User: The target is the HicB-like antitoxin of toxin-antitoxin system domain-containing protein.

Target sequence: MMYRFLVIVEQTDGNYSAYSPDLPGCVATGATREEAEERMHEAIELHIEGLREDGLPIPPSRSSVGVTQIARKKN

Starting antibody Fv: VH: EVQLVESGAEVKKPGSSVKVSCKASGYKFRPYFIHWVRQAPGQGLEWMGGIATFNGIAYYAQKFQGRVTITADESTSTAYMELSSLRSEDTAVYYCARSLGGNVMTIAVWGQGTTVTVSS VL: QSALTQPASVSGSLGQSVTISCTGTSSDVGNLKYVSWYQQHPGKAPNLMIYEDNRASGVSNRFSGSKSGNTASLTISGLQAEDEADYYCSSEAGNPVLVFGGGTKLTVL

Advisor: Every structure here, and every gain, loss or tie in binding, is computed rather than measured.

User: Numbering each chain sequentially, suppose someone swaps in heavy-chain p.Tyr32Leu. Is that an upgrade?

Advisor: No, a predicted downgrade, so the starting design remains the parent. In CDR-H1, Tyr32 rests against target Gly50, Glu53 and Asp54, hydrogen bonding to Asp54 and the Gly50 backbone. Leucine's side chain cannot make those bonds, a plausible cause, though the mutant has no reliable modelled pose.

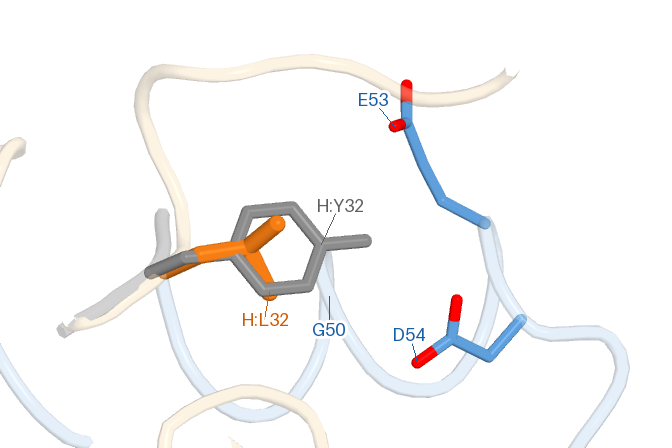
Heavy-chain p.Tyr32Leu, with the old side chain gray, the new one orange, and target Gly50, Glu53 and Asp54 blue. These views use one predicted model apiece and draw its polar contacts as dashes; the text goes by what most predictions agree on, which may be fewer bonds.

User: Claim: the heavy-chain p.Tyr32Asp mutant and the parent are predicted to bind about equally. True or false?

Advisor: False; the mutant is expected to bind worse. Its placement is uncertain, but a short, negative side chain probably suits the acidic target Glu53 and Asp54 poorly.

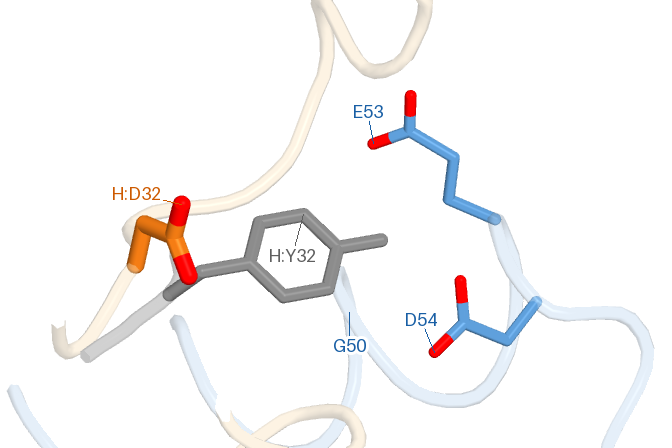
Heavy-chain p.Tyr32Asp laid onto the parent's pose, beside target Gly50, Glu53 and Asp54.

User: If the parent acquires heavy-chain p.Leu100Arg, which way does binding move?

Advisor: Downward, by prediction. In CDR-H3, Leu100 makes a hydrophobic contact with target Leu56. A charged group is presumably a poor partner there, although the mutant's contacts cannot be modelled with confidence.

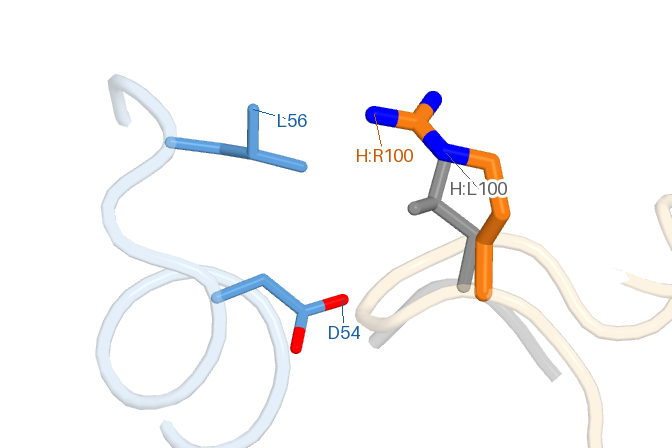
Heavy-chain p.Leu100Arg with target Asp54 and Leu56.

User: Is a mutant with heavy-chain p.Tyr27Asp and light-chain p.Tyr34Glu preferred over the parent?

Advisor: No, the parent is predicted to bind better. Heavy-chain Tyr27 in CDR-H1 only grazes target Glu53, while light-chain Tyr34 in CDR-L1 lies against target Pro24. Losing the rings or adding negative charge near an acidic surface could hurt, but no dependable pose emerges and neither replacement can be blamed alone.

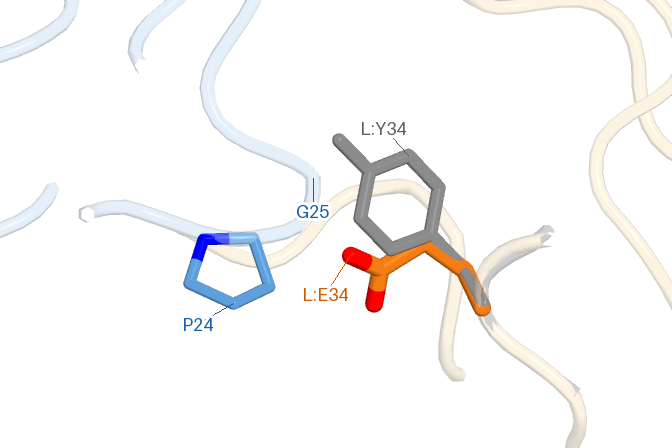
Light-chain p.Tyr34Glu superposed on the parent's pose, near target Pro24 and Gly25.

User: Suppose heavy-chain p.Pro31Phe and p.Met105Tyr go in together. Is that an upgrade?

Advisor: Yes, a predicted upgrade, and this mutant becomes the parent. In CDR-H1, Phe31 keeps proline's contacts with target Leu46 and Glu49 and also reaches Gly50 on the same helix. In CDR-H3, Tyr105 sits against target Gly25, as methionine does. Heavy-chain Val104 and light-chain Pro96 gain contact with target Val27, while heavy-chain Lys28 loses its salt bridge to target Glu49. The rings may fill the interface better, but the credit belongs to the pair.

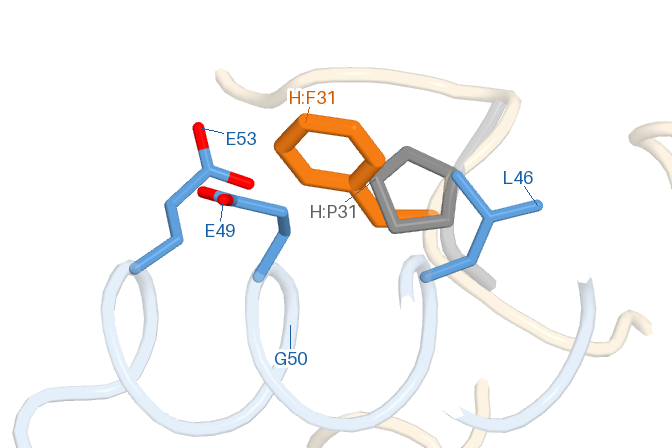
Heavy-chain p.Pro31Phe with target Leu46, Glu49, Gly50 and Glu53.

User: Claim: heavy-chain p.Lys28Thr leaves predicted binding about equal. True or false?

Advisor: False; computed binding improves, making this the new parent. In CDR-H1, Lys28 leans on target Glu53 and forms a backbone hydrogen bond to it. Threonine keeps that bond and adds one from its hydroxyl, and heavy-chain Phe31 now touches the same glutamate. With lysine's salt bridge already gone, a short polar group seems the better fit.

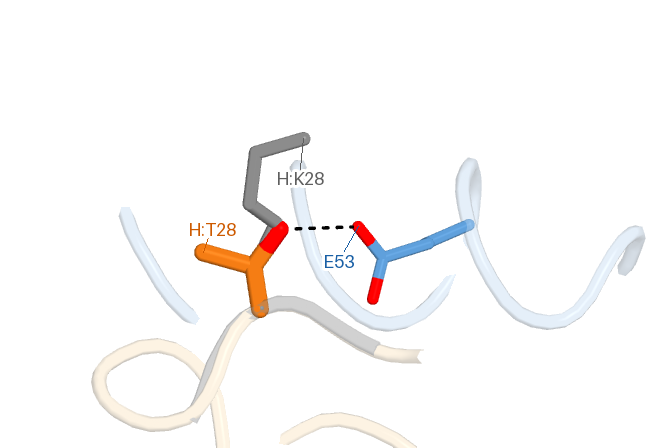
Heavy-chain p.Lys28Thr beside target Glu53.

User: If the parent acquires heavy-chain p.Phe31Lys and light-chain p.Asn95Thr, where does binding go?

Advisor: Sharply downward, in the predictions. Heavy-chain Lys31 forms salt bridges with target Glu49 and Glu53 but gives up the ring's contacts with Leu46 and Gly50, and heavy-chain Tyr32 loses a hydrogen bond to target Glu53. In CDR-L3, Thr95 still touches target Ser17 and Val27 but lacks asparagine's hydrogen bond to Ser17. The new charge pairs may not repay the lost hydrophobic cover, though the two replacements are not separated.

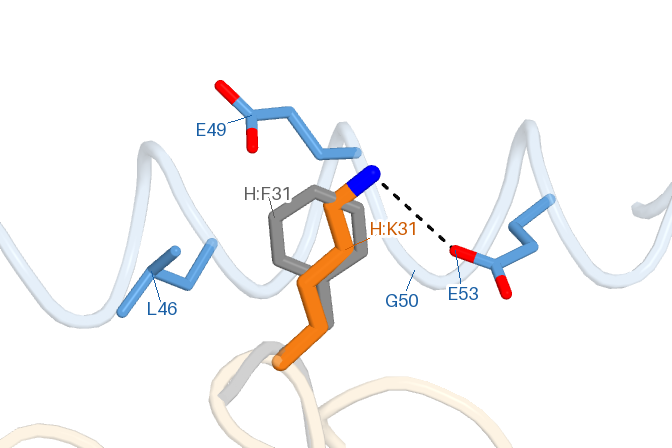
Heavy-chain p.Phe31Lys with target Leu46, Glu49, Gly50 and Glu53.

User: Is the heavy-chain p.Tyr105Asn mutant preferred over the parent?

Advisor: No, the parent is expected to bind far better. Tyrosine covers target Gly25, which asparagine hardly reaches. Heavy-chain Tyr59 also loses its hydrogen bond to target Thr29, and light-chain Asn95 its packing against target Ser17. Glycine has no side chain, so meeting it here probably takes a large residue.

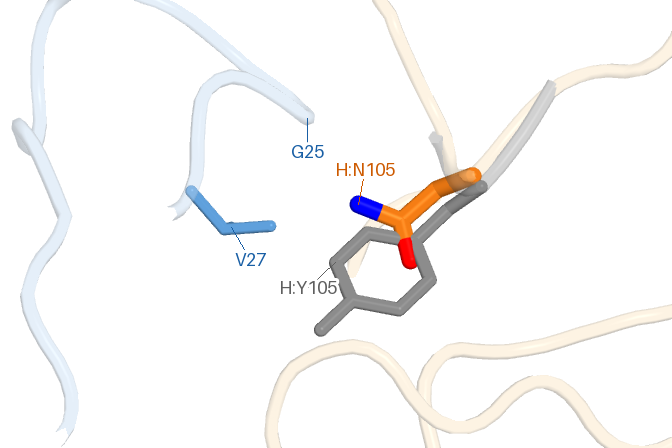
Heavy-chain p.Tyr105Asn near target Gly25 and Val27.

User: Suppose someone swaps in heavy-chain p.Tyr59Trp and p.Asn103Asp. An upgrade?

Advisor: No, a computed downgrade. In CDR-H2, Trp59 keeps tyrosine's packing and hydrogen bond with target Thr29. In CDR-H3, Asp103 stays against target Gly25 but loses the backbone hydrogen bond to target His47. Heavy-chain Tyr32 also loses its bond to the target Gly50 backbone. These losses may explain the drop, without showing which replacement causes it.

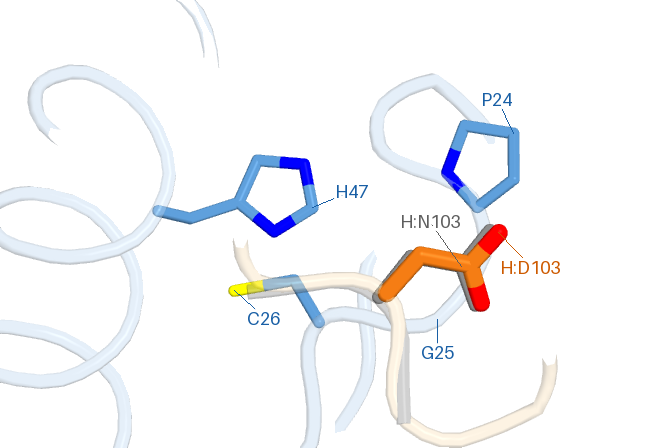
Heavy-chain p.Asn103Asp with target Pro24, Gly25, Cys26 and His47.

User: Claim: the heavy-chain p.Ile57Tyr mutant roughly matches the parent in predicted binding. True or false?

Advisor: False; it is modelled to bind worse. Either residue at this CDR-H2 position lies against target Arg39, so the contacts do not explain the difference.

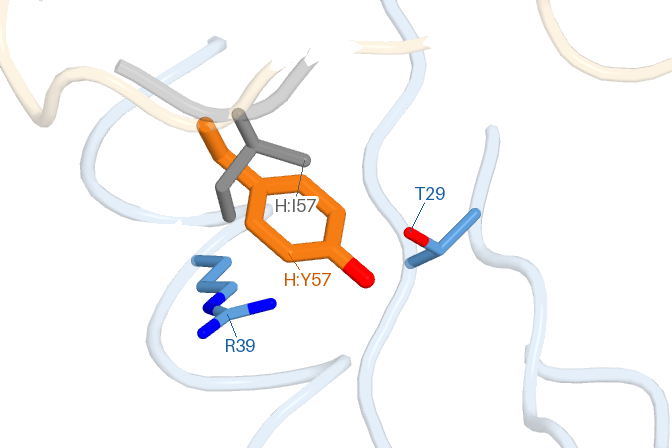
Heavy-chain p.Ile57Tyr near target Thr29 and Arg39.

User: If the parent takes on heavy-chain p.Asn103Phe, which way does binding move?

Advisor: Steeply downward, by prediction. The ring reaches target Pro24 and Leu51 but abandons asparagine's contact with Gly25 and backbone hydrogen bond to His47. Heavy-chain Arg30 loses a salt bridge to target Glu42, and heavy-chain Tyr59 lets go of target Thr29. Both mutants at this position lack the bond to target His47, suggesting that asparagine supports the loop shape that makes it.

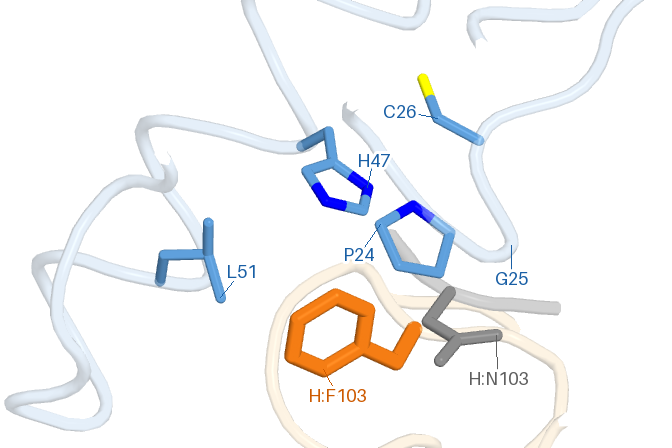
Heavy-chain p.Asn103Phe with target Pro24, Gly25, His47 and Leu51.

User: Is the heavy-chain p.Tyr32Arg mutant preferred over the parent?

Advisor: No; predicted binding is about the same, and the parent stays. Arginine preserves the packing and hydrogen bond at target Gly50, and trades tyrosine's hydrogen bonds to Glu53 and Asp54 for salt bridges. Alongside leucine and aspartate, this suggests the position needs a long hydrogen bond donor, with no clear bonus for positive charge.

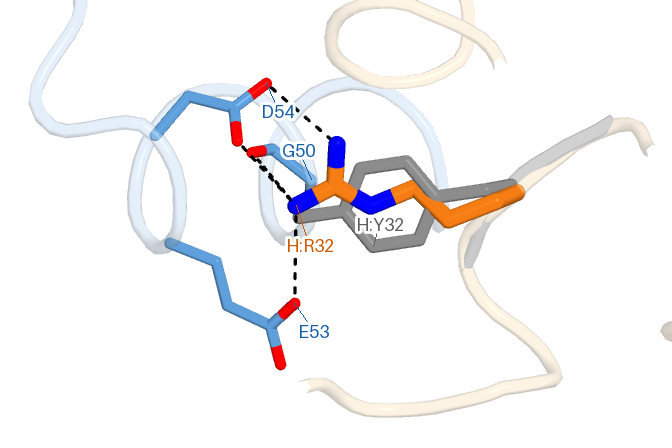
Heavy-chain p.Tyr32Arg beside target Gly50, Glu53 and Asp54.

User: Suppose heavy-chain p.Arg98Gln goes in. Is that an upgrade?

Advisor: No, a large predicted downgrade. Arg98, at the base of CDR-H3, forms a salt bridge with target Asp54, which neutral glutamine cannot reproduce. That is the likely cause, although the mutant cannot be placed reliably on the target.

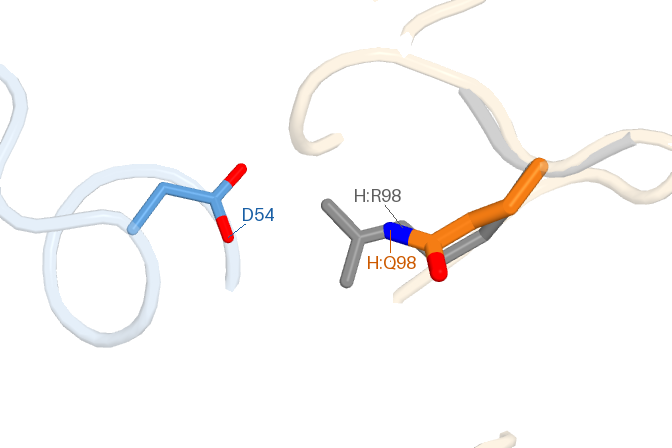
Heavy-chain p.Arg98Gln with target Asp54.

User: Claim: heavy-chain p.Gly102Trp makes little difference to predicted binding. True or false?

Advisor: False; the mutant is expected to bind far worse. Tryptophan keeps this CDR-H3 glycine's backbone hydrogen bond to target His47 and adds packing against Cys26, Ala43, Leu46 and His47. However, heavy-chain Gly101 loses its backbone bond to target Asp54, heavy-chain Arg30 its salt bridge to target Glu42, and heavy-chain Tyr59 its packing against target Thr29. The bulk seems to gain local contact by displacing other parts of the interface.

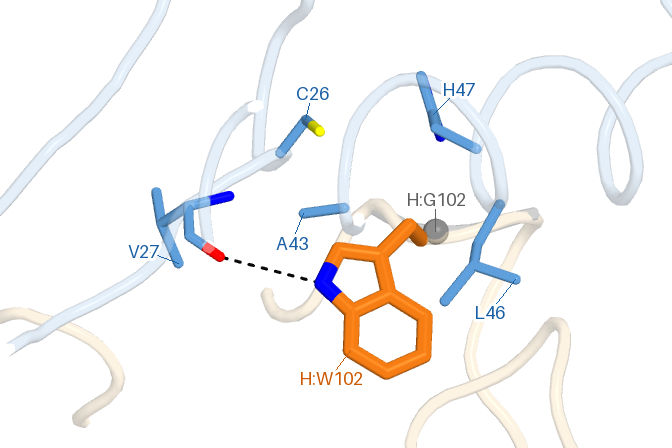
Heavy-chain p.Gly102Trp among target Cys26, Val27, Ala43, Leu46 and His47.

User: If the parent acquires light-chain p.Asn95Ile, where does binding go?

Advisor: Upward, by prediction, and the mutant becomes the parent. Isoleucine gives up the hydrogen bond to target Ser17 but still lies against Ser17 and Val27. A hydrophobic side chain plausibly suits the valine better, and asparagine's bond may scarcely repay the cost of shedding water. Threonine makes similar contacts, but its accompanying heavy-chain replacement obscures its effect.

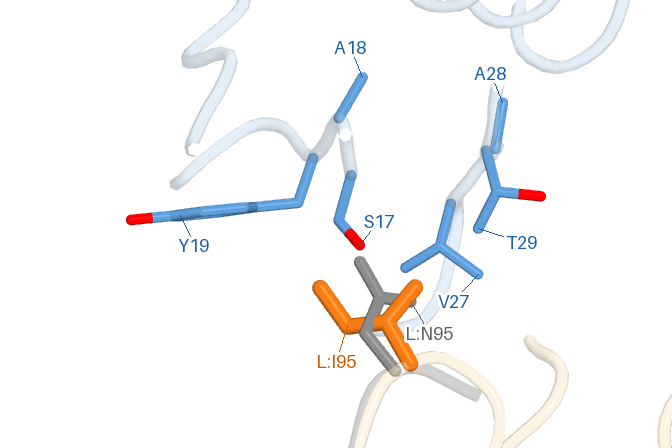
Light-chain p.Asn95Ile near target Ser17, Tyr19, Val27 and Thr29.

User: Is the heavy-chain p.Tyr27Arg mutant preferred over the parent?

Advisor: No, the parent has the better computed binding. Where tyrosine just brushes target Glu53, arginine rests against it and hydrogen bonds to its backbone, and heavy-chain Arg30 gains contact with target Leu46. These added contacts leave the decline unexplained.

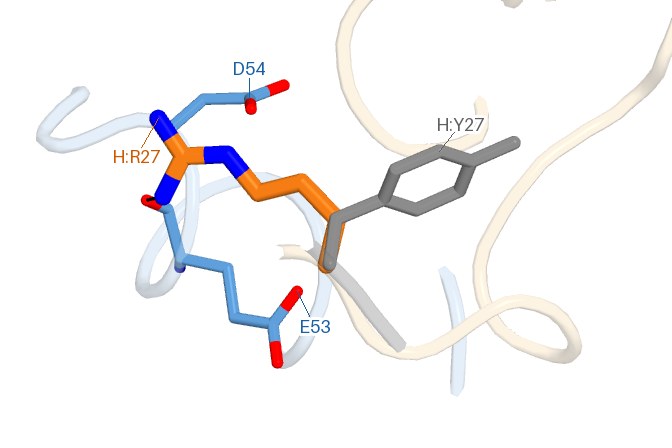
Heavy-chain p.Tyr27Arg beside target Glu53 and Asp54.

User: Which design is best overall?

Advisor: The one carrying heavy-chain p.Lys28Thr, p.Pro31Phe and p.Met105Tyr with light-chain p.Asn95Ile. It is predicted to bind far better than the start, with a confidently modelled interface.

Its sequence: VH: EVQLVESGAEVKKPGSSVKVSCKASGYTFRFYFIHWVRQAPGQGLEWMGGIATFNGIAYYAQKFQGRVTITADESTSTAYMELSSLRSEDTAVYYCARSLGGNVYTIAVWGQGTTVTVSS VL: QSALTQPASVSGSLGQSVTISCTGTSSDVGNLKYVSWYQQHPGKAPNLMIYEDNRASGVSNRFSGSKSGNTASLTISGLQAEDEADYYCSSEAGIPVLVFGGGTKLTVL

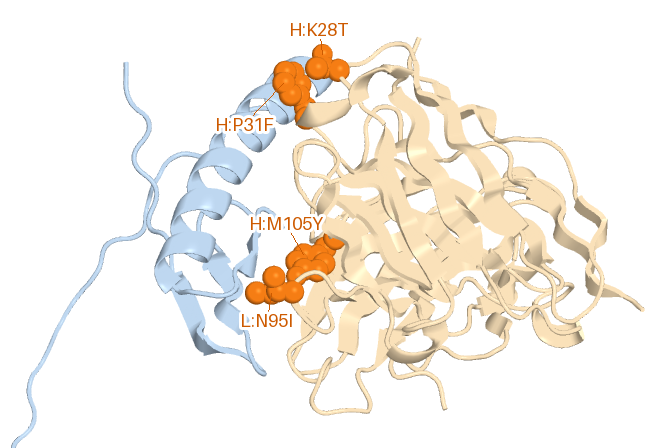
The whole final complex, target pale blue and binder pale orange, with side chains that differ from the start as orange spheres.

User: What does this target want from a binder?

Advisor: Along the target helix, the predictions favor an aromatic ring at heavy-chain 31 over target Leu46 and Gly50, though that evidence comes from paired replacements. Target Glu53 and Asp54 are best met by heavy-chain Thr28, a long donor such as tyrosine or arginine at heavy-chain 32, and the salt bridge from heavy-chain Arg98.

Around target Gly25 and His47, they favor heavy-chain Gly102 and Asn103 with their backbone hydrogen bonds, and a large residue such as heavy-chain Tyr105. Hydrophobic side chains suit light-chain 95, against target Val27, and heavy-chain 100, against target Leu56.

They disfavor acidic replacements near the target's acidic helix, bulky rings at heavy-chain 57, 102 or 103, and charged residues at heavy-chain 27 or 100. Extra contacts alone do not ensure better predicted binding, especially when existing ones are lost to make room.